Engineer: A tryptophan on one of the target's helices lies against the framework and loops of our nanobody. The target is a rhodanese-like domain-containing protein from Paracoccaceae.

Target: MDRRRLMISGGLVAGAALWLGWLPSPGGAAENLTNRHLTAAELQGDPGILIVDIRSPGEWHDTGVIQGALLVTYSDAESFLRQVAPQLAPGQKLALICRSGNRTSRAARQIAPLTSHDVINVSGGMLHVMEQGHSTVPPTVSQKTGAP

Starting nanobody: QVQLVESGGGSVQAGGSLRLSCAASGYIDISYVMGWFRQAPGKEREGVAALSPLFGRTYYADSVKGRFTVSLDNAKNTVYLQMNSLKPEDTALYYCAAVKIRVTASGIEALEEYWGQGTQVTVSA

This is the structural model for those sequences.
């Protein structure tokens, strides 16, 4: 039983549970979500976009990553936002990329309703990016913590 | 084990401005929703404004939208409430609150809840 249920169902309801009605719902419909490719200019560096590669470390090593991308393996919306939100500038867009777009399609639907930032699900994933001839760079320990 | 200390309350004439501060001590991370409640004599406590760094969002009661602004200084662990165009109806004891949340597949859960002692704001006609 979570603490929210105890505060709502129990005796005096005086707590900050009143704010919970203001908070967003995970998995809801979101108007801030777009599915598209990134342009060559965006892939080369656009300060208005934070690119997050949500694949596994093995996948990062196998193919390389986009220069400047934040590397965060997706497991759930909370852990993702805890790692990513400190790296987002006001008004910056959040672009999610995986291998083919399938994982980010699911992740973007969970993330977009929660965040105030515009979310881009990068269609075609790293497969499309590499097919278009974009060069990748090796992942490093510093790259996990070095974006932007 | 978070402690919240409010300051900045006082008396002001209608149309005036005040800025409330709430300094947090102890461990605070991005999963805390922070902000302000108020309680006027004879009324129930109501939410005024809240800020969620995790979601990058601010929230306001309809009665204060456009007049009040909540903000956070991460370096000082301090949340502010800038109150402009104050009205006599804004007279209340203002409380700072911090709520640790967790996101699950079914919704948002409140895990921990902390409150300040309150600071009085009085707006005379």
């Amino acid at each position: 039983m979570d603490r929210r249920r105890l505060m709502i169902s129990g005796g005096l309801v005086a707590g900050a549970a009143l704010w919970l009605g203001w908070l967003p719902s995970p998995g809801g419909a979101a108007e801030n979500l777009t599915n598209r490719h990134l342009t060559a200019a965006e892939l080369q560096g656009d300060p208005g976009i934070l690119i997050v590669d949500i694949r596994s470390p093995g996948e990062w090593h196998d193919t390389g990553v986009i220069q400047g991308a934040l590397l965060v393996t997706y497991s759930d919306a909370e852990s993702f936002l805890r790692q990513v939100a400190p790296q987002l500038a006001p008004g910056q867009k959040l672009a999610l990329i995986c291998r083919s777009g399938n994982r980010t399609s699911r992740a973007a639907r969970q993330i977009a309703p929660l965040t105030s930032h515009d979310v881009i699900n990068v269609s075609g994933g790293m497969l499309h990016v590499m097919e278009q001839g974009h060069s990748t760079v090796p992942p490093t320990v510093s790259q996990k913590t070095g974006a932007p | 084990q978070v402690q919240l200390v409010e300051s900045g309350g006082g008396s002001v004439q209608a149309g005036g401005s005040l800025r409330l501060s709430c300094a947090a001590s102890g461990y605070i991370d991005i999963s805390y929703v922070m902000g302000w409640f108020r309680q006027a004599p004879g009324k129930e406590r109501e939410g005024v404004a809240a800020l969620s760094p995790l979601f990058g969002r601010t929230y306001y009661a309809d009665s204060v939208k456009g007049r009040f602004t909540v903000s956070l200084d991460n370096a000082k662990n301090t949340v502010y409430l800038q109150m402009n165009s104050l009205k006599p109806e804004d007279t209340a004891l203002y409380y700072c609150a911090a709520v640790k949340i967790r996101v699950t597949a079914s919704g948002i859960e409140a895990l921990e809840e902390y409150w300040g002692q309150g600071t009085q704001v009085t707006v005379s006609a």

Analyst: That is target W19, numbering each chain sequentially. All structures and outcomes here come from computation, not experiment. Each variant carries substitutions in the binder and is compared with the baseline, the best design so far.

Engineer: In CDR1, D29 forms a salt bridge with target R82, and G35 grazes W19. True or false: D29I with G35P weakens predicted binding.

Analyst: True, severely, and no reliable pose emerges. Losing the charge pair or forcing proline into a strand could each explain it.

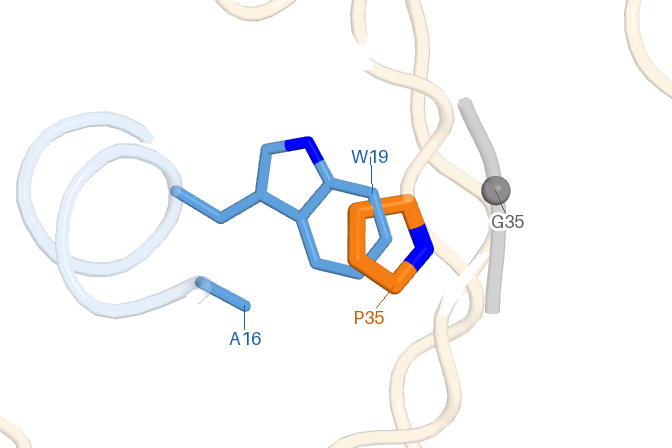
G35P, overlaid on the earlier pose near target A16 and W19, with the old side chain gray, the new orange and the target blue. Only one of the repeated predictions is pictured each time, with dashes for its possible hydrogen bonds; the text follows the consensus of the predictions, so the two can differ.

Engineer: Binder S31 hydrogen-bonds to R82, while E113 touches target G15 and A16 and bonds to A16's backbone. Do S31N and E113L improve predicted affinity?

Analyst: No, it is about equal, so the baseline stays. N31 bonds to target E78 and rests against R82, while L113 keeps only G15. Gains may offset losses.

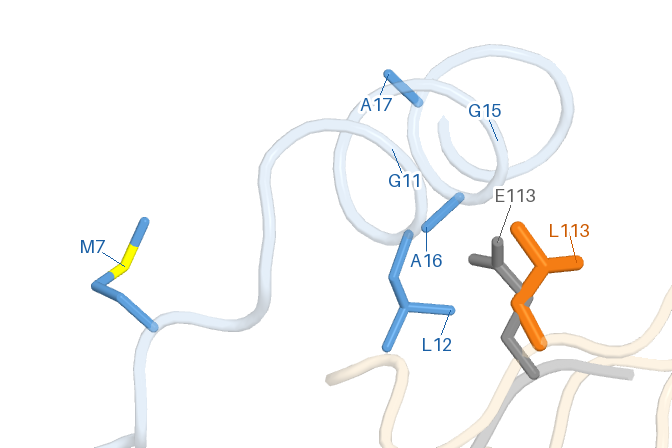
E113L near target G15 and A16.

Engineer: Binder I30 lies against target R82, A85 and P86. In CDR2, R57 touches S116 and hydrogen-bonds to the backbone of target P113, L114 and T115. Do I30W and R57S raise, lower or preserve binding?

Analyst: They lower it in the prediction, leaving the pose uncertain. Tryptophan may crowd the helix and serine may fall short of that backbone, but the effects are inseparable.

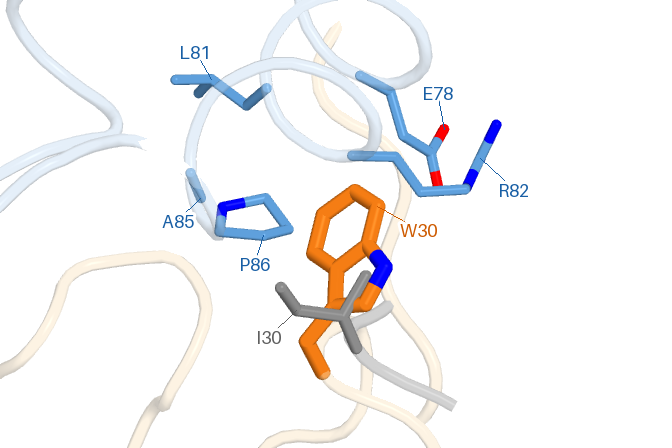
I30W near target R82, A85 and P86.

Engineer: Does G35L alone, at that light contact with W19, make the binder less effective?

Analyst: Yes, far less in the model, with no dependable pose. Glycine may leave room for W19 that larger residues fill.

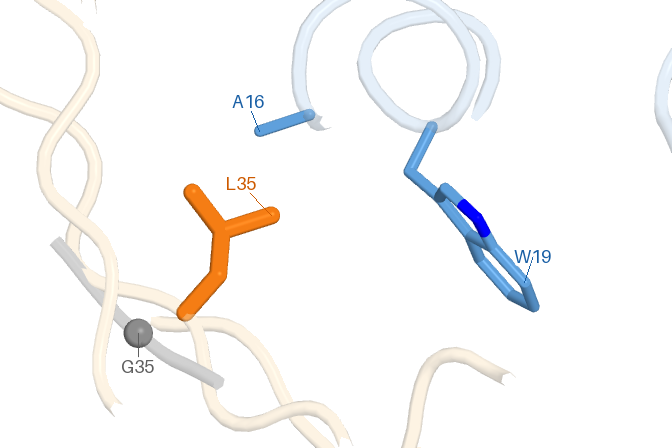
G35L near target A16 and W19.

Engineer: CDR2's F55 contacts target P24, L81 and L114, and bonds backbone to backbone with S116. True or false: F55Y weakens binding.

Analyst: True, predicted binding falls sharply and the placement becomes doubtful. The added hydroxyl may fit poorly among those nonpolar neighbors.

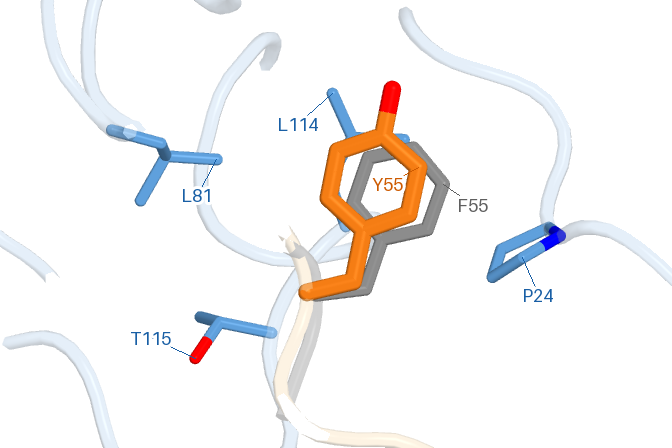
F55Y near target P24, L81 and L114.

Engineer: Does I30A, trimming the side chain against R82, A85 and P86, give better affinity?

Analyst: No, predicted affinity is much poorer, without a credible pose. Alanine probably covers too little of the helix.

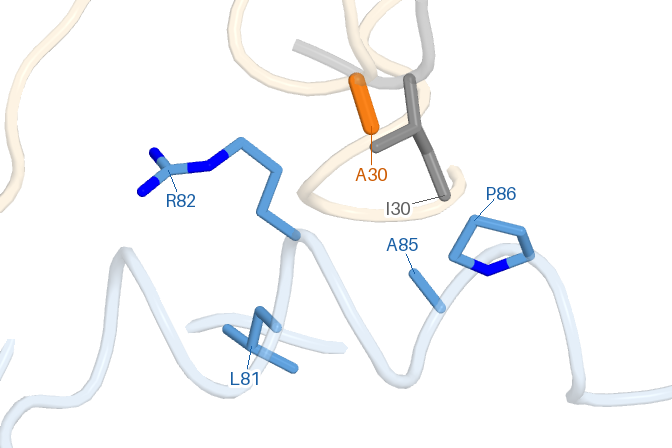
I30A near target R82, A85 and P86.

Engineer: CDR2's G56 bonds through its backbone to S116, and CDR3's L111 brushes target R3. Which way do G56T and L111V move binding?

Analyst: Predicted binding rises greatly, and both enter the baseline. T56 keeps the backbone bond, adds hydrogen bonds to target T115, S116 and H117, and leans on H117. V111 has no lasting contact. Threonine's hydroxyl plausibly suits this polar loop, though neither substitution is tested alone.

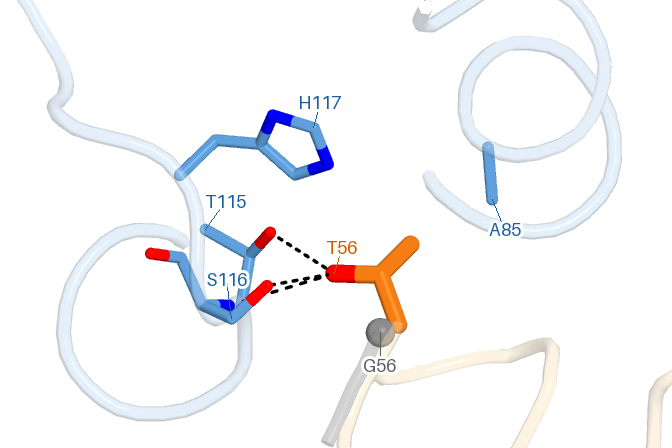
G56T near target T115, S116 and H117.

Engineer: On this baseline, D29 still pairs with R82, and F55 meets P24, L81 and L114. Do D29H and F55Y make the binder less effective?

Analyst: Yes, far less by prediction, and no pose is trustworthy. F55Y was damaging alone, so the cost of replacing the aspartate remains unclear.

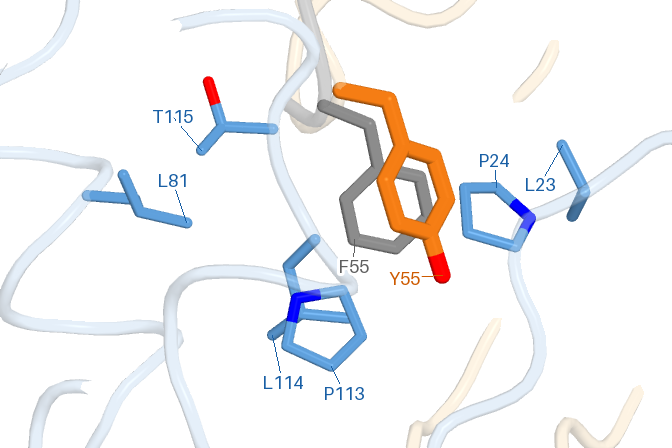
F55Y near target P24, L81 and L114.

Engineer: Binder A50 sits against target W19 and W22. True or false: A50P reduces binding.

Analyst: True, the predicted drop is large and the pose unresolved. Proline lacks a backbone NH and may distort the strand beneath those rings.

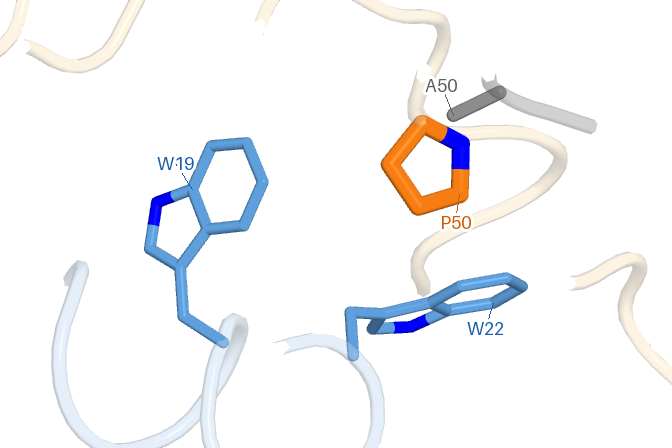
A50P near target W19 and W22.

Engineer: CDR3's V99 also touches W19. Does V99L improve affinity?

Analyst: No, predicted affinity is similar, and valine stays. L99 still meets W19, suggesting either aliphatic side chain serves. Binder Y59 and E113 gain hydrogen bonds, while A50 loses W19 and T56 loses a bond to S116's backbone.

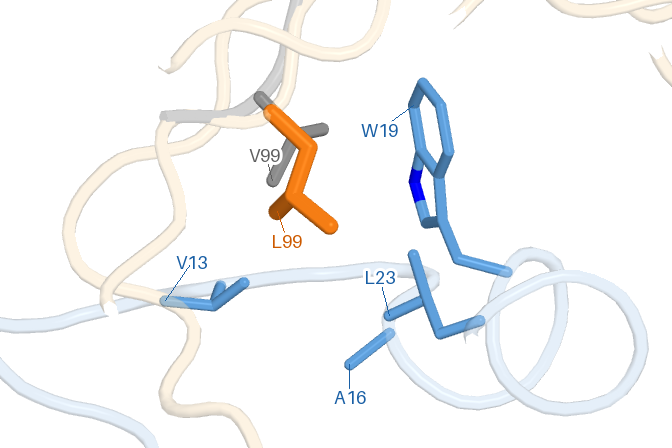
V99L near target A16 and W19.

Engineer: R57 bonds to the backbone of P113, L114 and T115. Does R57K raise, lower or preserve binding?

Analyst: It lowers predicted binding. K57 touches S116 but makes none of those bonds, and F55 and T56 lose bonds to S116's backbone. Charge alone seems insufficient, since arginine's broad guanidinium can reach several carbonyls at once.

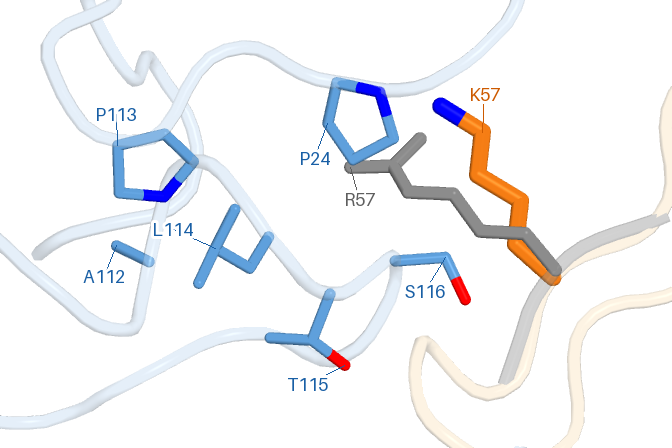
R57K near target P113, L114, T115 and S116.

Engineer: Binder M34 skims W19, and F55 occupies the P24, L81 and L114 patch. Do M34F and F55R make the binder less effective?

Analyst: Yes, much less in the model, with no convincing pose. A charge may suit that patch badly, or phenylalanine may disturb the nanobody's core.

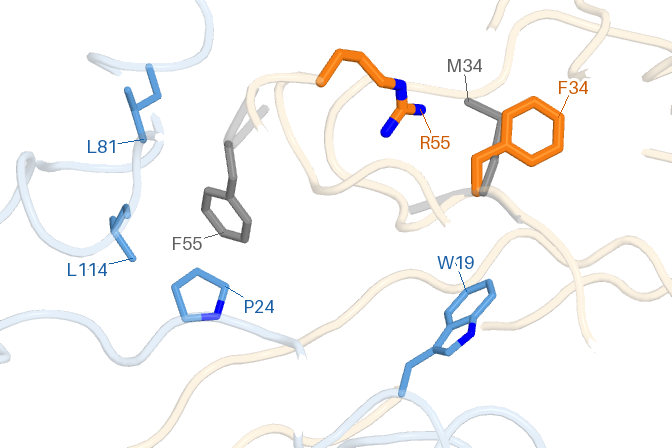
F55R and M34F, overlaid on the earlier pose near target W19, P24, L81 and L114.

Engineer: True or false: R57Y, replacing the arginine that holds the P113 to T115 backbone, weakens binding.

Analyst: True, heavily in the prediction, and the pose is unreliable. Tyrosine presumably cannot reproduce arginine's spread of hydrogen bonds.

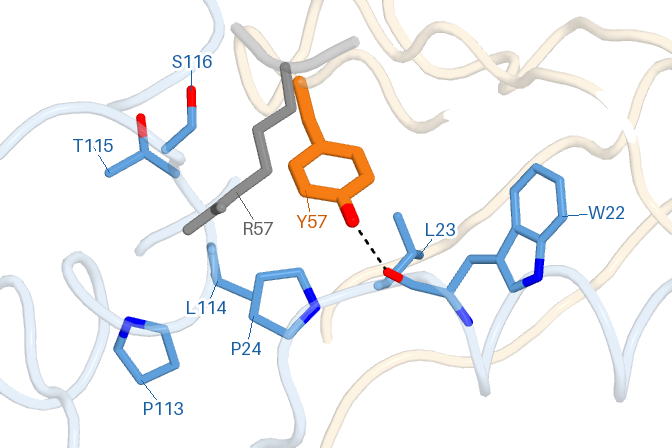
R57Y near target P113, L114 and T115.

Engineer: CDR2's L54 rests on target L81 and R82. Does L54V give better affinity?

Analyst: No, predicted affinity is far poorer, with no firm placement. The shorter valine may not reach the helix.

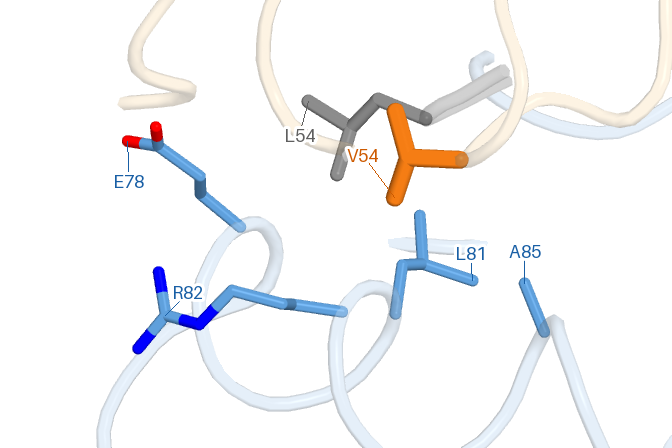
L54V near target L81 and R82.

Engineer: CDR3's G107 only brushes target P26. What does G107N do to binding?

Analyst: It roughly preserves predicted binding, and glycine stays. N107 remains marginal, though binder I108 gains contact with P26. This edge position probably contributes little.

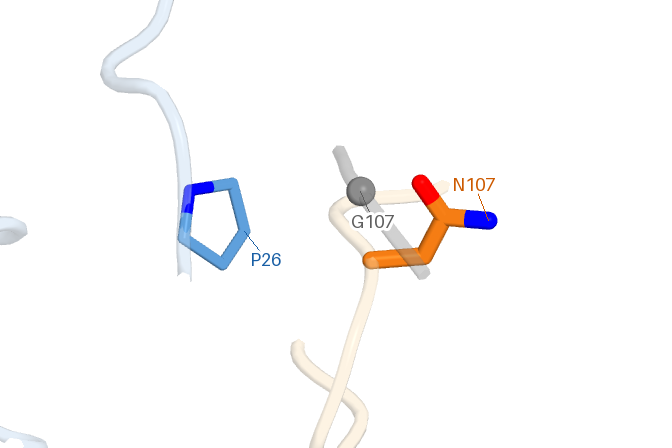
G107N near target P26.

Engineer: Does F55L, replacing the ring against P24, L81 and L114, make the binder less effective?

Analyst: No, it is predicted to be more effective and becomes the baseline. L55 keeps only P24, which R57 now touches too, while T56 loses some bonding to S116. The contacts do not explain the gain, though a smaller nonpolar residue may fit more comfortably.

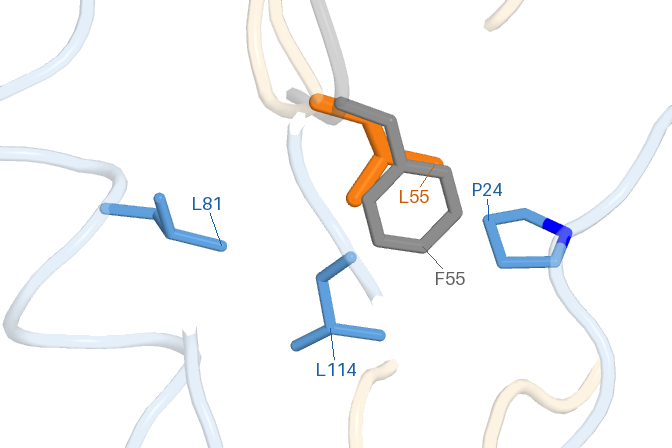
F55L near target P24, L81 and L114.

Engineer: Which design is best overall?

Analyst: The one carrying F55L, G56T and L111V, with a confidently modelled interface and far better predicted binding than the start.

Final nanobody: QVQLVESGGGSVQAGGSLRLSCAASGYIDISYVMGWFRQAPGKEREGVAALSPLLTRTYYADSVKGRFTVSLDNAKNTVYLQMNSLKPEDTALYYCAAVKIRVTASGIEAVEEYWGQGTQVTVSA

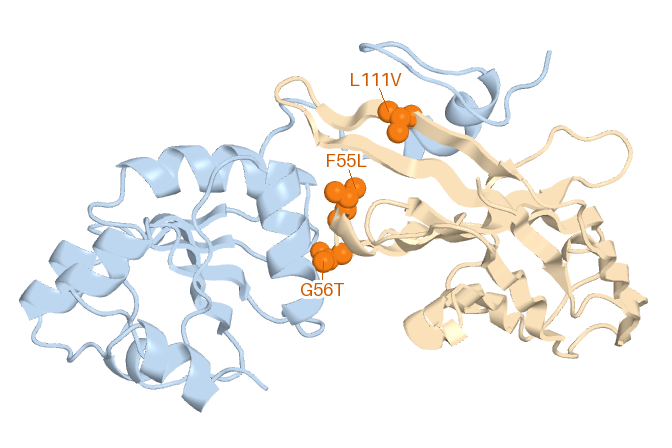
The final complex, with the target pale blue, the binder pale orange and side chains differing from the start as orange spheres.

Engineer: What does this target want from a binder?

Analyst: The predictions favor nonpolar cover for target W19 from binder V33, F37, A50, A97 and V99, with glycine kept at 35. Along the target helix from L81 to P86, they favor I30 and L54 at full length. D29 pairs with R82, though its contribution is never isolated.

CDR2 does best with leucine at 55 against target P24, threonine at 56 bonding to the T115 to H117 loop, and arginine at 57 holding the P113 to T115 backbone. Binder positions 31, 99, 107 and 113 appear more tolerant. The predictions argue against proline at 50, bulk at 35, shorter side chains at 30 or 54, tyrosine at 55 and replacing R57.